A nanobody against a Brevibacillus response regulator

The surface our binder covers is a largely hydrophobic patch of helix, loop and strand, with charged residues around its rim. It belongs to a response regulator from Brevibacillus, and the binder is a nanobody of 113 residues.

Here is the target: MVKAILIDDERLALLHLKNMLEQVNLDVEVIGTFTDPLAAMHAVIEQKPDVVFADIYMPGIDGLEMGRQLKATAPEIEIVFVTGDERFVMDAFELQAFDYMMKPLGLGRLQKTMARLKKKAGPGEPNDSTATNSDCKSIHRAL

And here is the starting nanobody: QVQLQESGGGLVQAGGSLRLSCAASGNTFSERDYGWYRQAPGKEREFVAAILSGGITAYADSVKGRFTISRDNAKNTVYLQMNSLKPEDTAVYYCASSPDRYWGQGTQVTVSS

The predicted pose of the binder on its target:
Amino acid sequence: MVKAILIDDERLALLHLKNMLEQVNLDVEVIGTFTDPLAAMHAVIEQKPDVVFADIYMPGIDGLEMGRQLKATAPEIEIVFVTGDERFVMDAFELQAFDYMMKPLGLGRLQKTMARLKKKAGPGEPNDSTATNSDCKSIHRAL
Amino acid sequence: QVQLQESGGGLVQAGGSLRLSCAASGNTFSERDYGWYRQAPGKEREFVAAILSGGITAYADSVKGRFTISRDNAKNTVYLQMNSLKPEDTAVYYCASSPDRYWGQGTQVTVSS
């Protein structure tokens, strides 16, 4: 079971991502959603999720700074950026983000990320299984 | 674990071109991000370019418009096409992976004036 915390200053974006995660992988549990990055960081430290999904551009502290702080203090927690902006690819690569996904988020793209996370989230070792679902690029829902 | 091997470096005149290659081991190549860094003598290693598993790219300002990063998932290889080379581009070029940062051995690029 992959435990996830979702962070985005837009409540509708959080609801959309949570709904997509529920469609993609039954082995994922969203243990929190946050619009406030500071509250989110407290929850991440307390609850120690396997992965944090974060928007980059948020009022106050941005998702890149959150990612740097997580890598410094709890590097086992993976960070996935979900953003509408390509300008931060260099920063995400340098901090070793697990993934960087462009909005609007496709179900197939998310399935690939979750399959990779599931392999990593085993008892400290990847599974031998490398099977993944087919990419669902054409499944962007009209919402 | 990922193993990375760079090739294609050498001596070239200013204004010339080189193509670097980075061969990556393993069957997870398509799931990983790759980048190029460079280090000139007496300087810190600096970011050059990255290409994500989804194909999105980023470049350092000093190389934009001159360098192109690409990947060939069938060959497990990352490329850096370097055009309009300048003496300032002289460095050892390193291939890097993400996440779980691994480094290649590096390949020397020397640009003569």

We number each chain sequentially, without an antibody scheme. Every structure and binding outcome we discuss is a computer prediction, and none has been measured.

At the outset, the target's Phe93 is surrounded by the binder's Asp33, Tyr37, Ala50, Ser98 and Arg101. The binder's CDR2 loop covers Val89 and its neighbours, while CDR1 reaches the basic Arg116 and Lys119. Each round makes one substitution in the baseline, the best design so far.

Round 1. We begin in the binder's CDR3, changing proline 99 to tyrosine. The proline only grazes the target's Gln96, Ala97, Phe98 and Arg116. Computed binding goes down sharply, and the model finds no reliable way to dock the variant. The loop may need proline's rigidity, or lack room for a large ring.

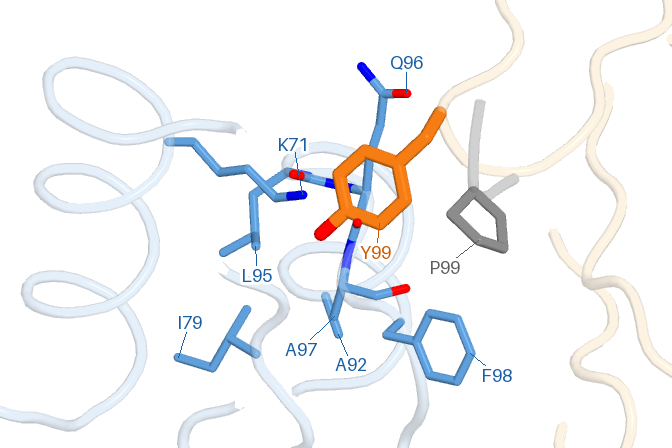
Proline 99 to tyrosine on the baseline pose near the target's Gln96, Ala97 and Phe98, with the old side chain gray, the new one orange and target residues blue. These views use one predicted model apiece and draw its polar contacts as dashes; only those that persist from model to model count as bonds in the text.

Round 2. In CDR2, we change threonine 57 to asparagine. The threonine lightly brushes the target's Val89. The substitution is predicted to be neutral, so we keep the baseline. Asparagine makes the same glancing contact, suggesting that this side chain contributes little.

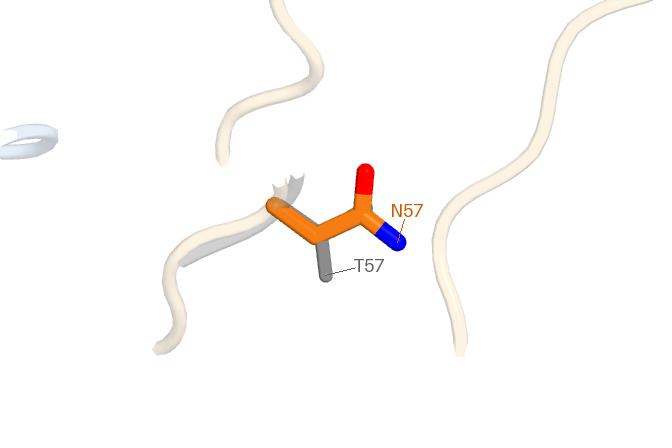
Threonine 57 to asparagine, with no target residue close enough to be drawn.

Round 3. Also in CDR2, we take alanine 50 to tryptophan. The alanine's methyl group rests against the target's Phe93. This variant scores far below the baseline. No convincing complex emerges, probably because the bulky indole claims space that Phe93 needs.

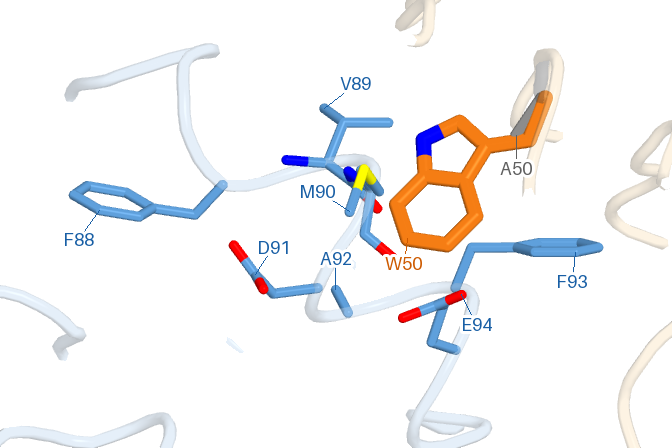
Alanine 50 to tryptophan on the baseline pose, with the target's Val89, Met90 and Phe93.

Round 4. We move to CDR1 and change aspartate 33 to asparagine. The aspartate lies against the target's Phe93. Predicted affinity increases, and this becomes our baseline. Asn33 keeps that contact and adds hydrogen bonds to the backbone of the target's Ala97 and Phe98. Nearby, the binder's Glu31 now packs against Lys119, and its Ser53 hydrogen-bonds to Arg116. The amide likely helps because it can donate hydrogen bonds, which a carboxylate cannot, and it removes a charge beside an aromatic ring.

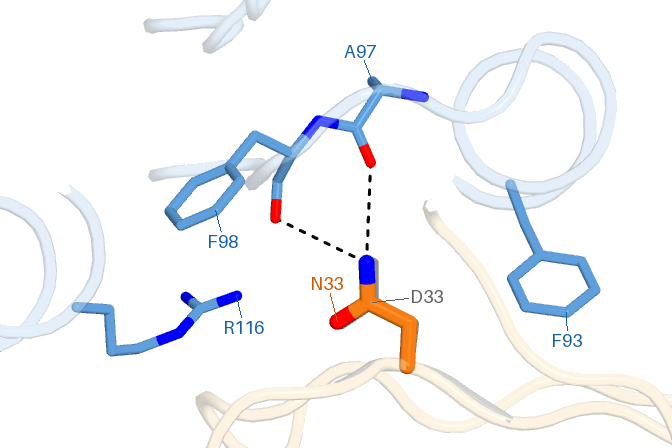
Aspartate 33 to asparagine, with the target's Phe93, Ala97, Phe98 and Arg116.

Round 5. With Asn33 in place, we change serine 98 to leucine in CDR3. The serine nestles against the target's Phe93 and Gln96. By the model, the variant is much less likely to bind, and it has no dependable pose. Leucine ordinarily suits an aromatic neighbour, so its size may be the problem.

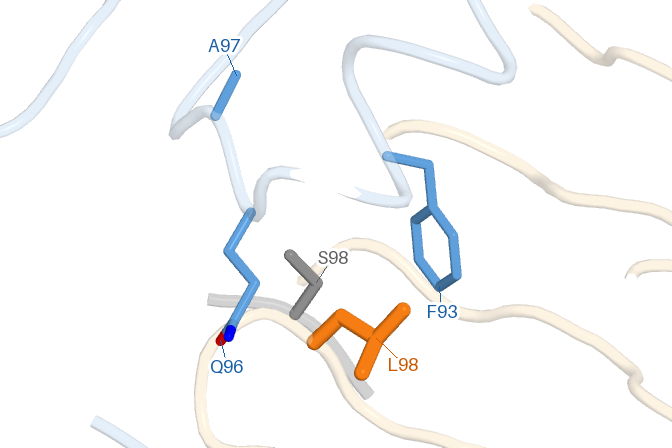
Serine 98 to leucine on the baseline pose, with the target's Phe93, Gln96 and Ala97.

Round 6. At the same spot beside the target's Phe93 and Gln96, we try serine 98 to asparagine. Computed binding goes down. Asparagine keeps both contacts and even hydrogen-bonds to the Phe93 backbone, but the binder's Pro99 loses its packing against the target's Phe98. The new bond apparently does not pay for disturbing the loop.

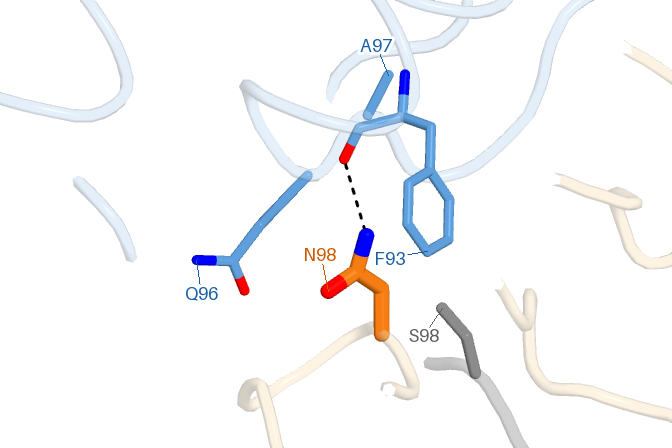
Serine 98 to asparagine, with the target's Phe93, Gln96 and Ala97.

Round 7. Now we change serine 98 to glutamate, putting an acid where the serine meets the target's Phe93 and Gln96. This is predicted to be strongly deleterious. The model cannot place the binder with confidence. Extra length probably crowds the site, and burying a charge could add to the cost.

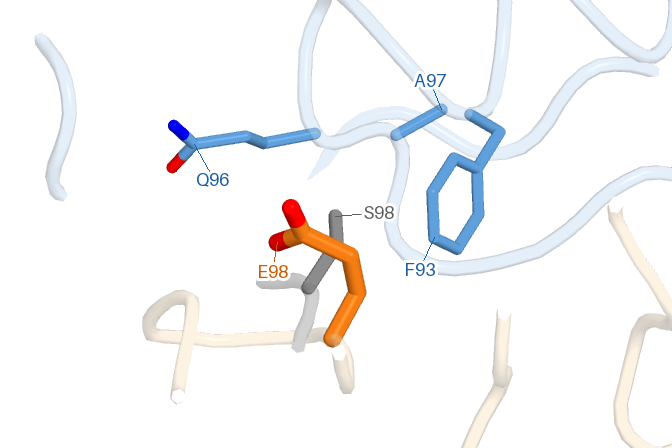
Serine 98 to glutamate, with the target's Phe93, Gln96 and Ala97.

Round 8. Further along CDR3, we take arginine 101 to glutamine. The arginine hydrogen-bonds to the target's Phe93 backbone and lies along Gln96, to which its own backbone also bonds. The variant scores below the baseline. Of those interactions, only the backbone bond to Gln96 survives. The binder's Pro99 trades the target's Phe98 for Gln96, and its Phe47 leaves Glu94. Glutamine seems too short to do arginine's job.

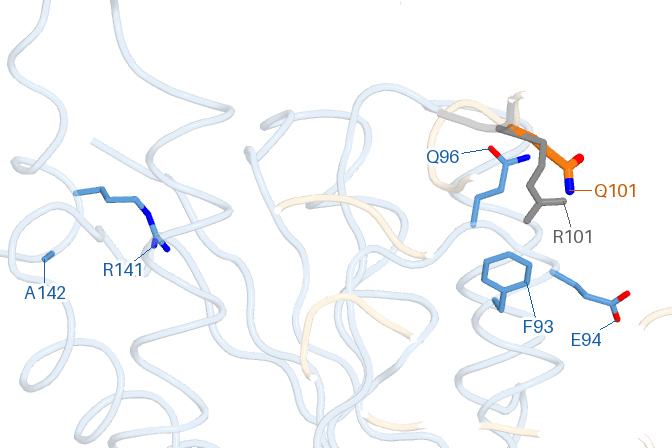
Arginine 101 to glutamine, with the target's Phe93, Glu94 and Gln96.

Round 9. We return to the binder's proline 99, which in this baseline packs against the target's Phe98, and change it to valine. Predicted affinity decreases steeply. Valine finds no lasting contact, the pose shifts, and the binder's Asn33, Asp100 and Arg101 lose hydrogen bonds to the target's Phe98, Gln96 and Phe93, respectively. Since compact valine fares poorly, as tyrosine did, proline's hold on the loop's shape is probably what matters.

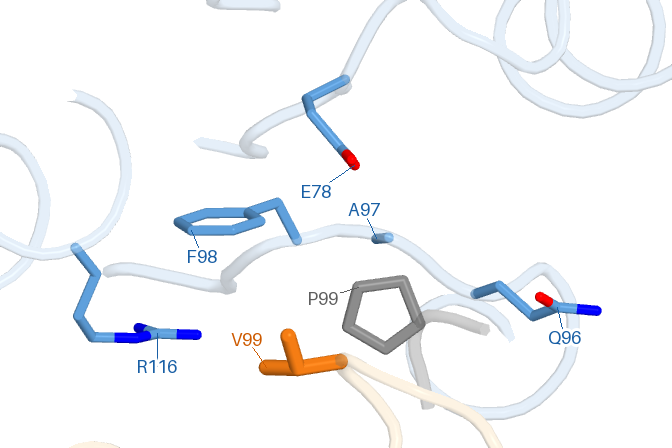
Proline 99 to valine, with the target's Gln96, Ala97, Phe98 and Arg116.

Round 10. Next we change arginine 101 to tyrosine, replacing the residue that bonds to the target's Phe93 and Gln96. The model makes this variant far less likely to bind. Tyrosine packs against the target's Phe93 and Ile139 and hydrogen-bonds to the Glu94 backbone, but the binder shifts. Its Asn33 and Pro99 lose their hold on the target's Phe98, and its Phe47 leaves Glu94. Arginine's reach and flexibility appear to support a pose that the ring cannot.

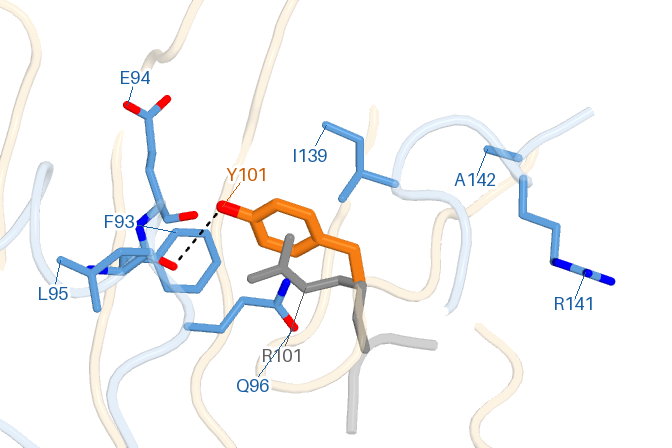
Arginine 101 to tyrosine, with the target's Phe93, Glu94, Gln96 and Ile139.

Round 11. Back in CDR2, we change isoleucine 56 to lysine. The isoleucine covers the target's Val89, Tyr100 and Met102. The substitution is predicted to be deleterious. Lysine forms a salt bridge with the target's Glu86 and still touches Met102, but gives up Val89 and Tyr100. An ion pair at the rim seems a poor exchange for hydrophobic packing.

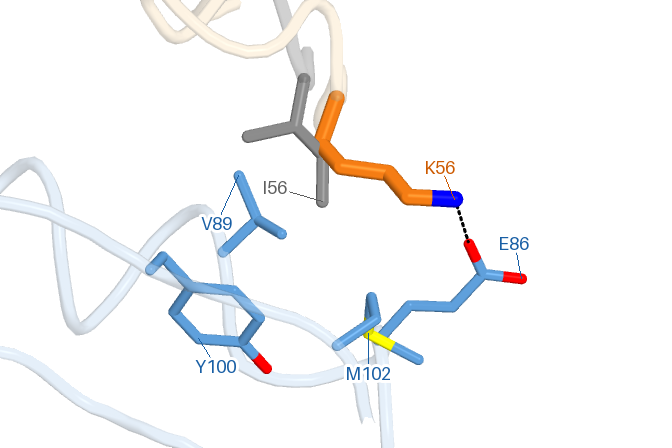
Isoleucine 56 to lysine, with the target's Glu86, Val89, Tyr100 and Met102.

Round 12. We revisit the small CDR2 residue against the target's Phe93, taking alanine 50 to lysine. Computed binding goes down a long way, and no trustworthy pose is found. Flexible lysine and rigid tryptophan are both much larger than alanine, which points to a shortage of space.

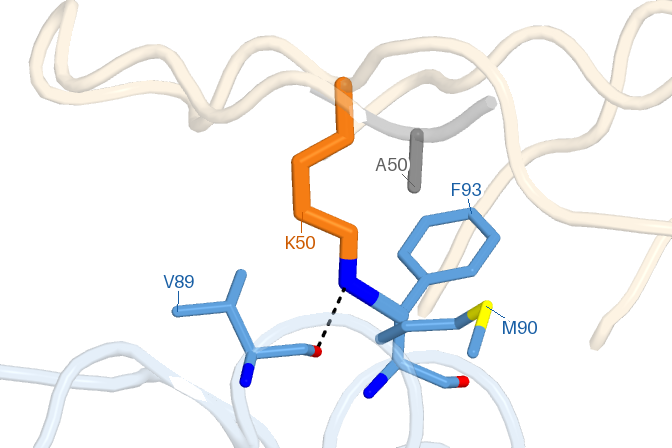
Alanine 50 to lysine, with the target's Val89, Met90 and Phe93.

Round 13. We change serine 98 to lysine, bringing a positive charge to its contact with the target's Phe93 and Gln96. The variant scores far below the baseline. Lysine touches both residues, but in a displaced pose. The binder's Tyr37 gains contact with Glu94, while its Glu31 loses Arg116 and its Asn33 loses the bond to the target's Phe98. Hydrophobic, polar, acidic and basic replacements have all scored lower here, and their likely common fault is size.

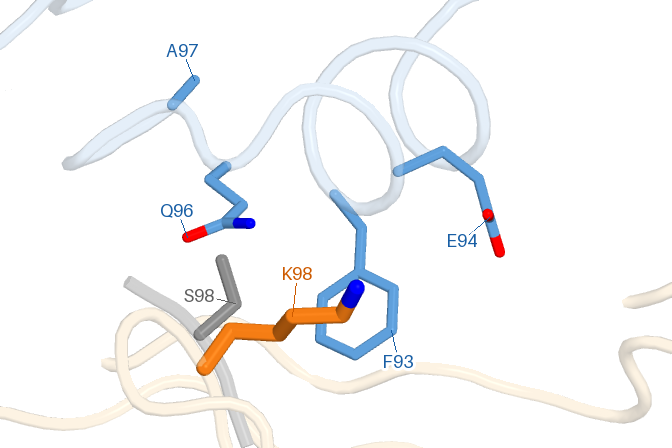
Serine 98 to lysine, with the target's Phe93, Glu94, Gln96 and Ala97.

Round 14. At the end of CDR3, we change tyrosine 102 to arginine. The tyrosine has no persistent contact with the target. Predicted affinity decreases greatly. Arginine makes no steady contact either, yet the binder's Pro99 and Phe47 come away from the target's Phe98 and Glu94, and a backbone bond to Gln96 passes from the binder's Asp100 to Pro99. Direct contacts do not explain the drop; perhaps the tyrosine braces the loop.

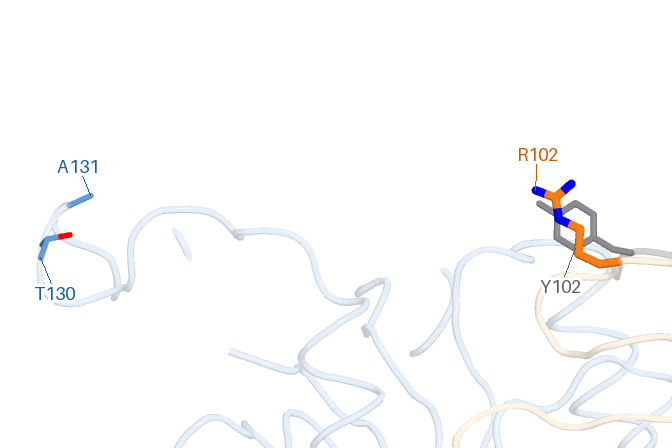
Tyrosine 102 to arginine, with the target's Thr130 and Ala131.

Round 15. In CDR1, we take glutamate 31 to leucine. The glutamate packs against the target's Arg116 and Lys119, with a backbone hydrogen bond to the former and a salt bridge to the latter. Computed binding is essentially unchanged, and the baseline stands. Leucine keeps the packing and the backbone bond, and the binder's Ser53 picks up packing against Arg116. The lost salt bridge seems to matter little, or to be offset.

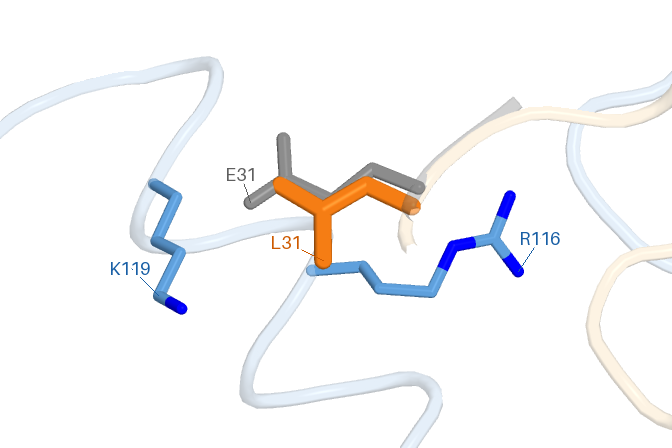
Glutamate 31 to leucine, with the target's Arg116 and Lys119.

Round 16. Now we change glutamate 31 to aspartate, shortening the acid that faces the target's Arg116 and Lys119. It scores about level with the baseline, so we retain glutamate. Aspartate preserves the same interactions, salt bridge included. The long, mobile side chains on the target can presumably adjust to either length.

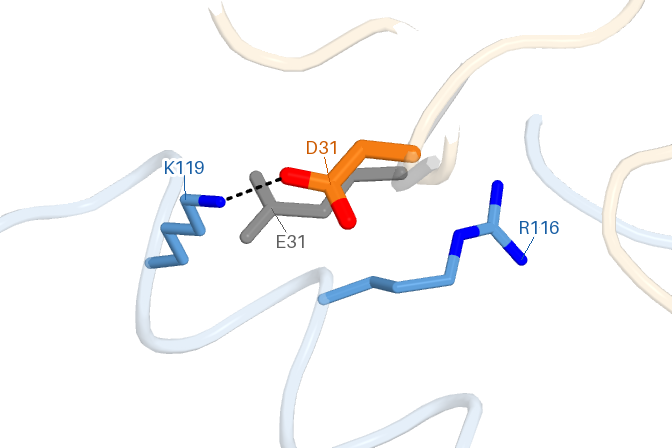
Glutamate 31 to aspartate, with the target's Arg116 and Lys119.

Round 17. In CDR2, we change leucine 52 to phenylalanine. The leucine sits against the target's Val89, Phe93 and Tyr100. The substitution is predicted to be beneficial, and we carry it forward. Phenylalanine keeps those neighbours and also reaches the target's Ala92 and Asp99. The broader ring probably fills this mostly hydrophobic hollow more completely.

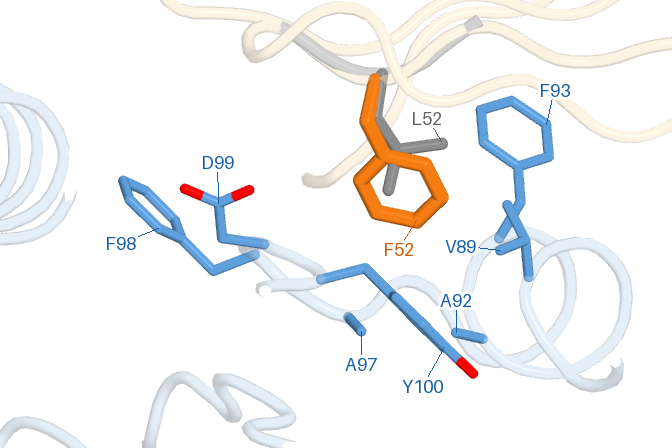
Leucine 52 to phenylalanine, with the target's Val89, Ala92, Phe93, Asp99 and Tyr100.

Our best design therefore combines aspartate 33 to asparagine with leucine 52 to phenylalanine. It scores far above the starting nanobody, and its interface is predicted with confidence.

Here is its sequence: QVQLQESGGGLVQAGGSLRLSCAASGNTFSERNYGWYRQAPGKEREFVAAIFSGGITAYADSVKGRFTISRDNAKNTVYLQMNSLKPEDTAVYYCASSPDRYWGQGTQVTVSS

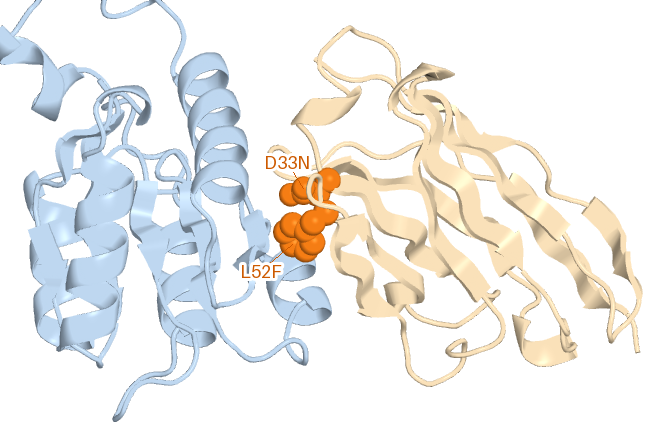
The final complex, with the target pale blue, the binder pale orange and the substituted Asn33 and Phe52 side chains as orange spheres.

So what does this target want? The predictions favor a close fit around its Phe93, with small side chains at binder positions 50 and 98 and an amide at 33 that can bond to the target's loop backbone. Over the target's Val89, Tyr100 and Met102, they favor hydrophobic cover: an aromatic ring at binder position 52 and isoleucine at 56. The binder's Tyr37, Phe47 and Ala58 complete this surface, though we have not varied them.

In CDR3, the predictions favor keeping Pro99, Arg101 and Tyr102, which appear to hold the loop against the target's Gln96 and Phe98. Binder positions 31 and 57 tolerate the substitutions we tried. They argue against bulk at 50 or 98, against trading hydrophobic packing for a salt bridge at 56, and against any new contact that pulls CDR3 out of place.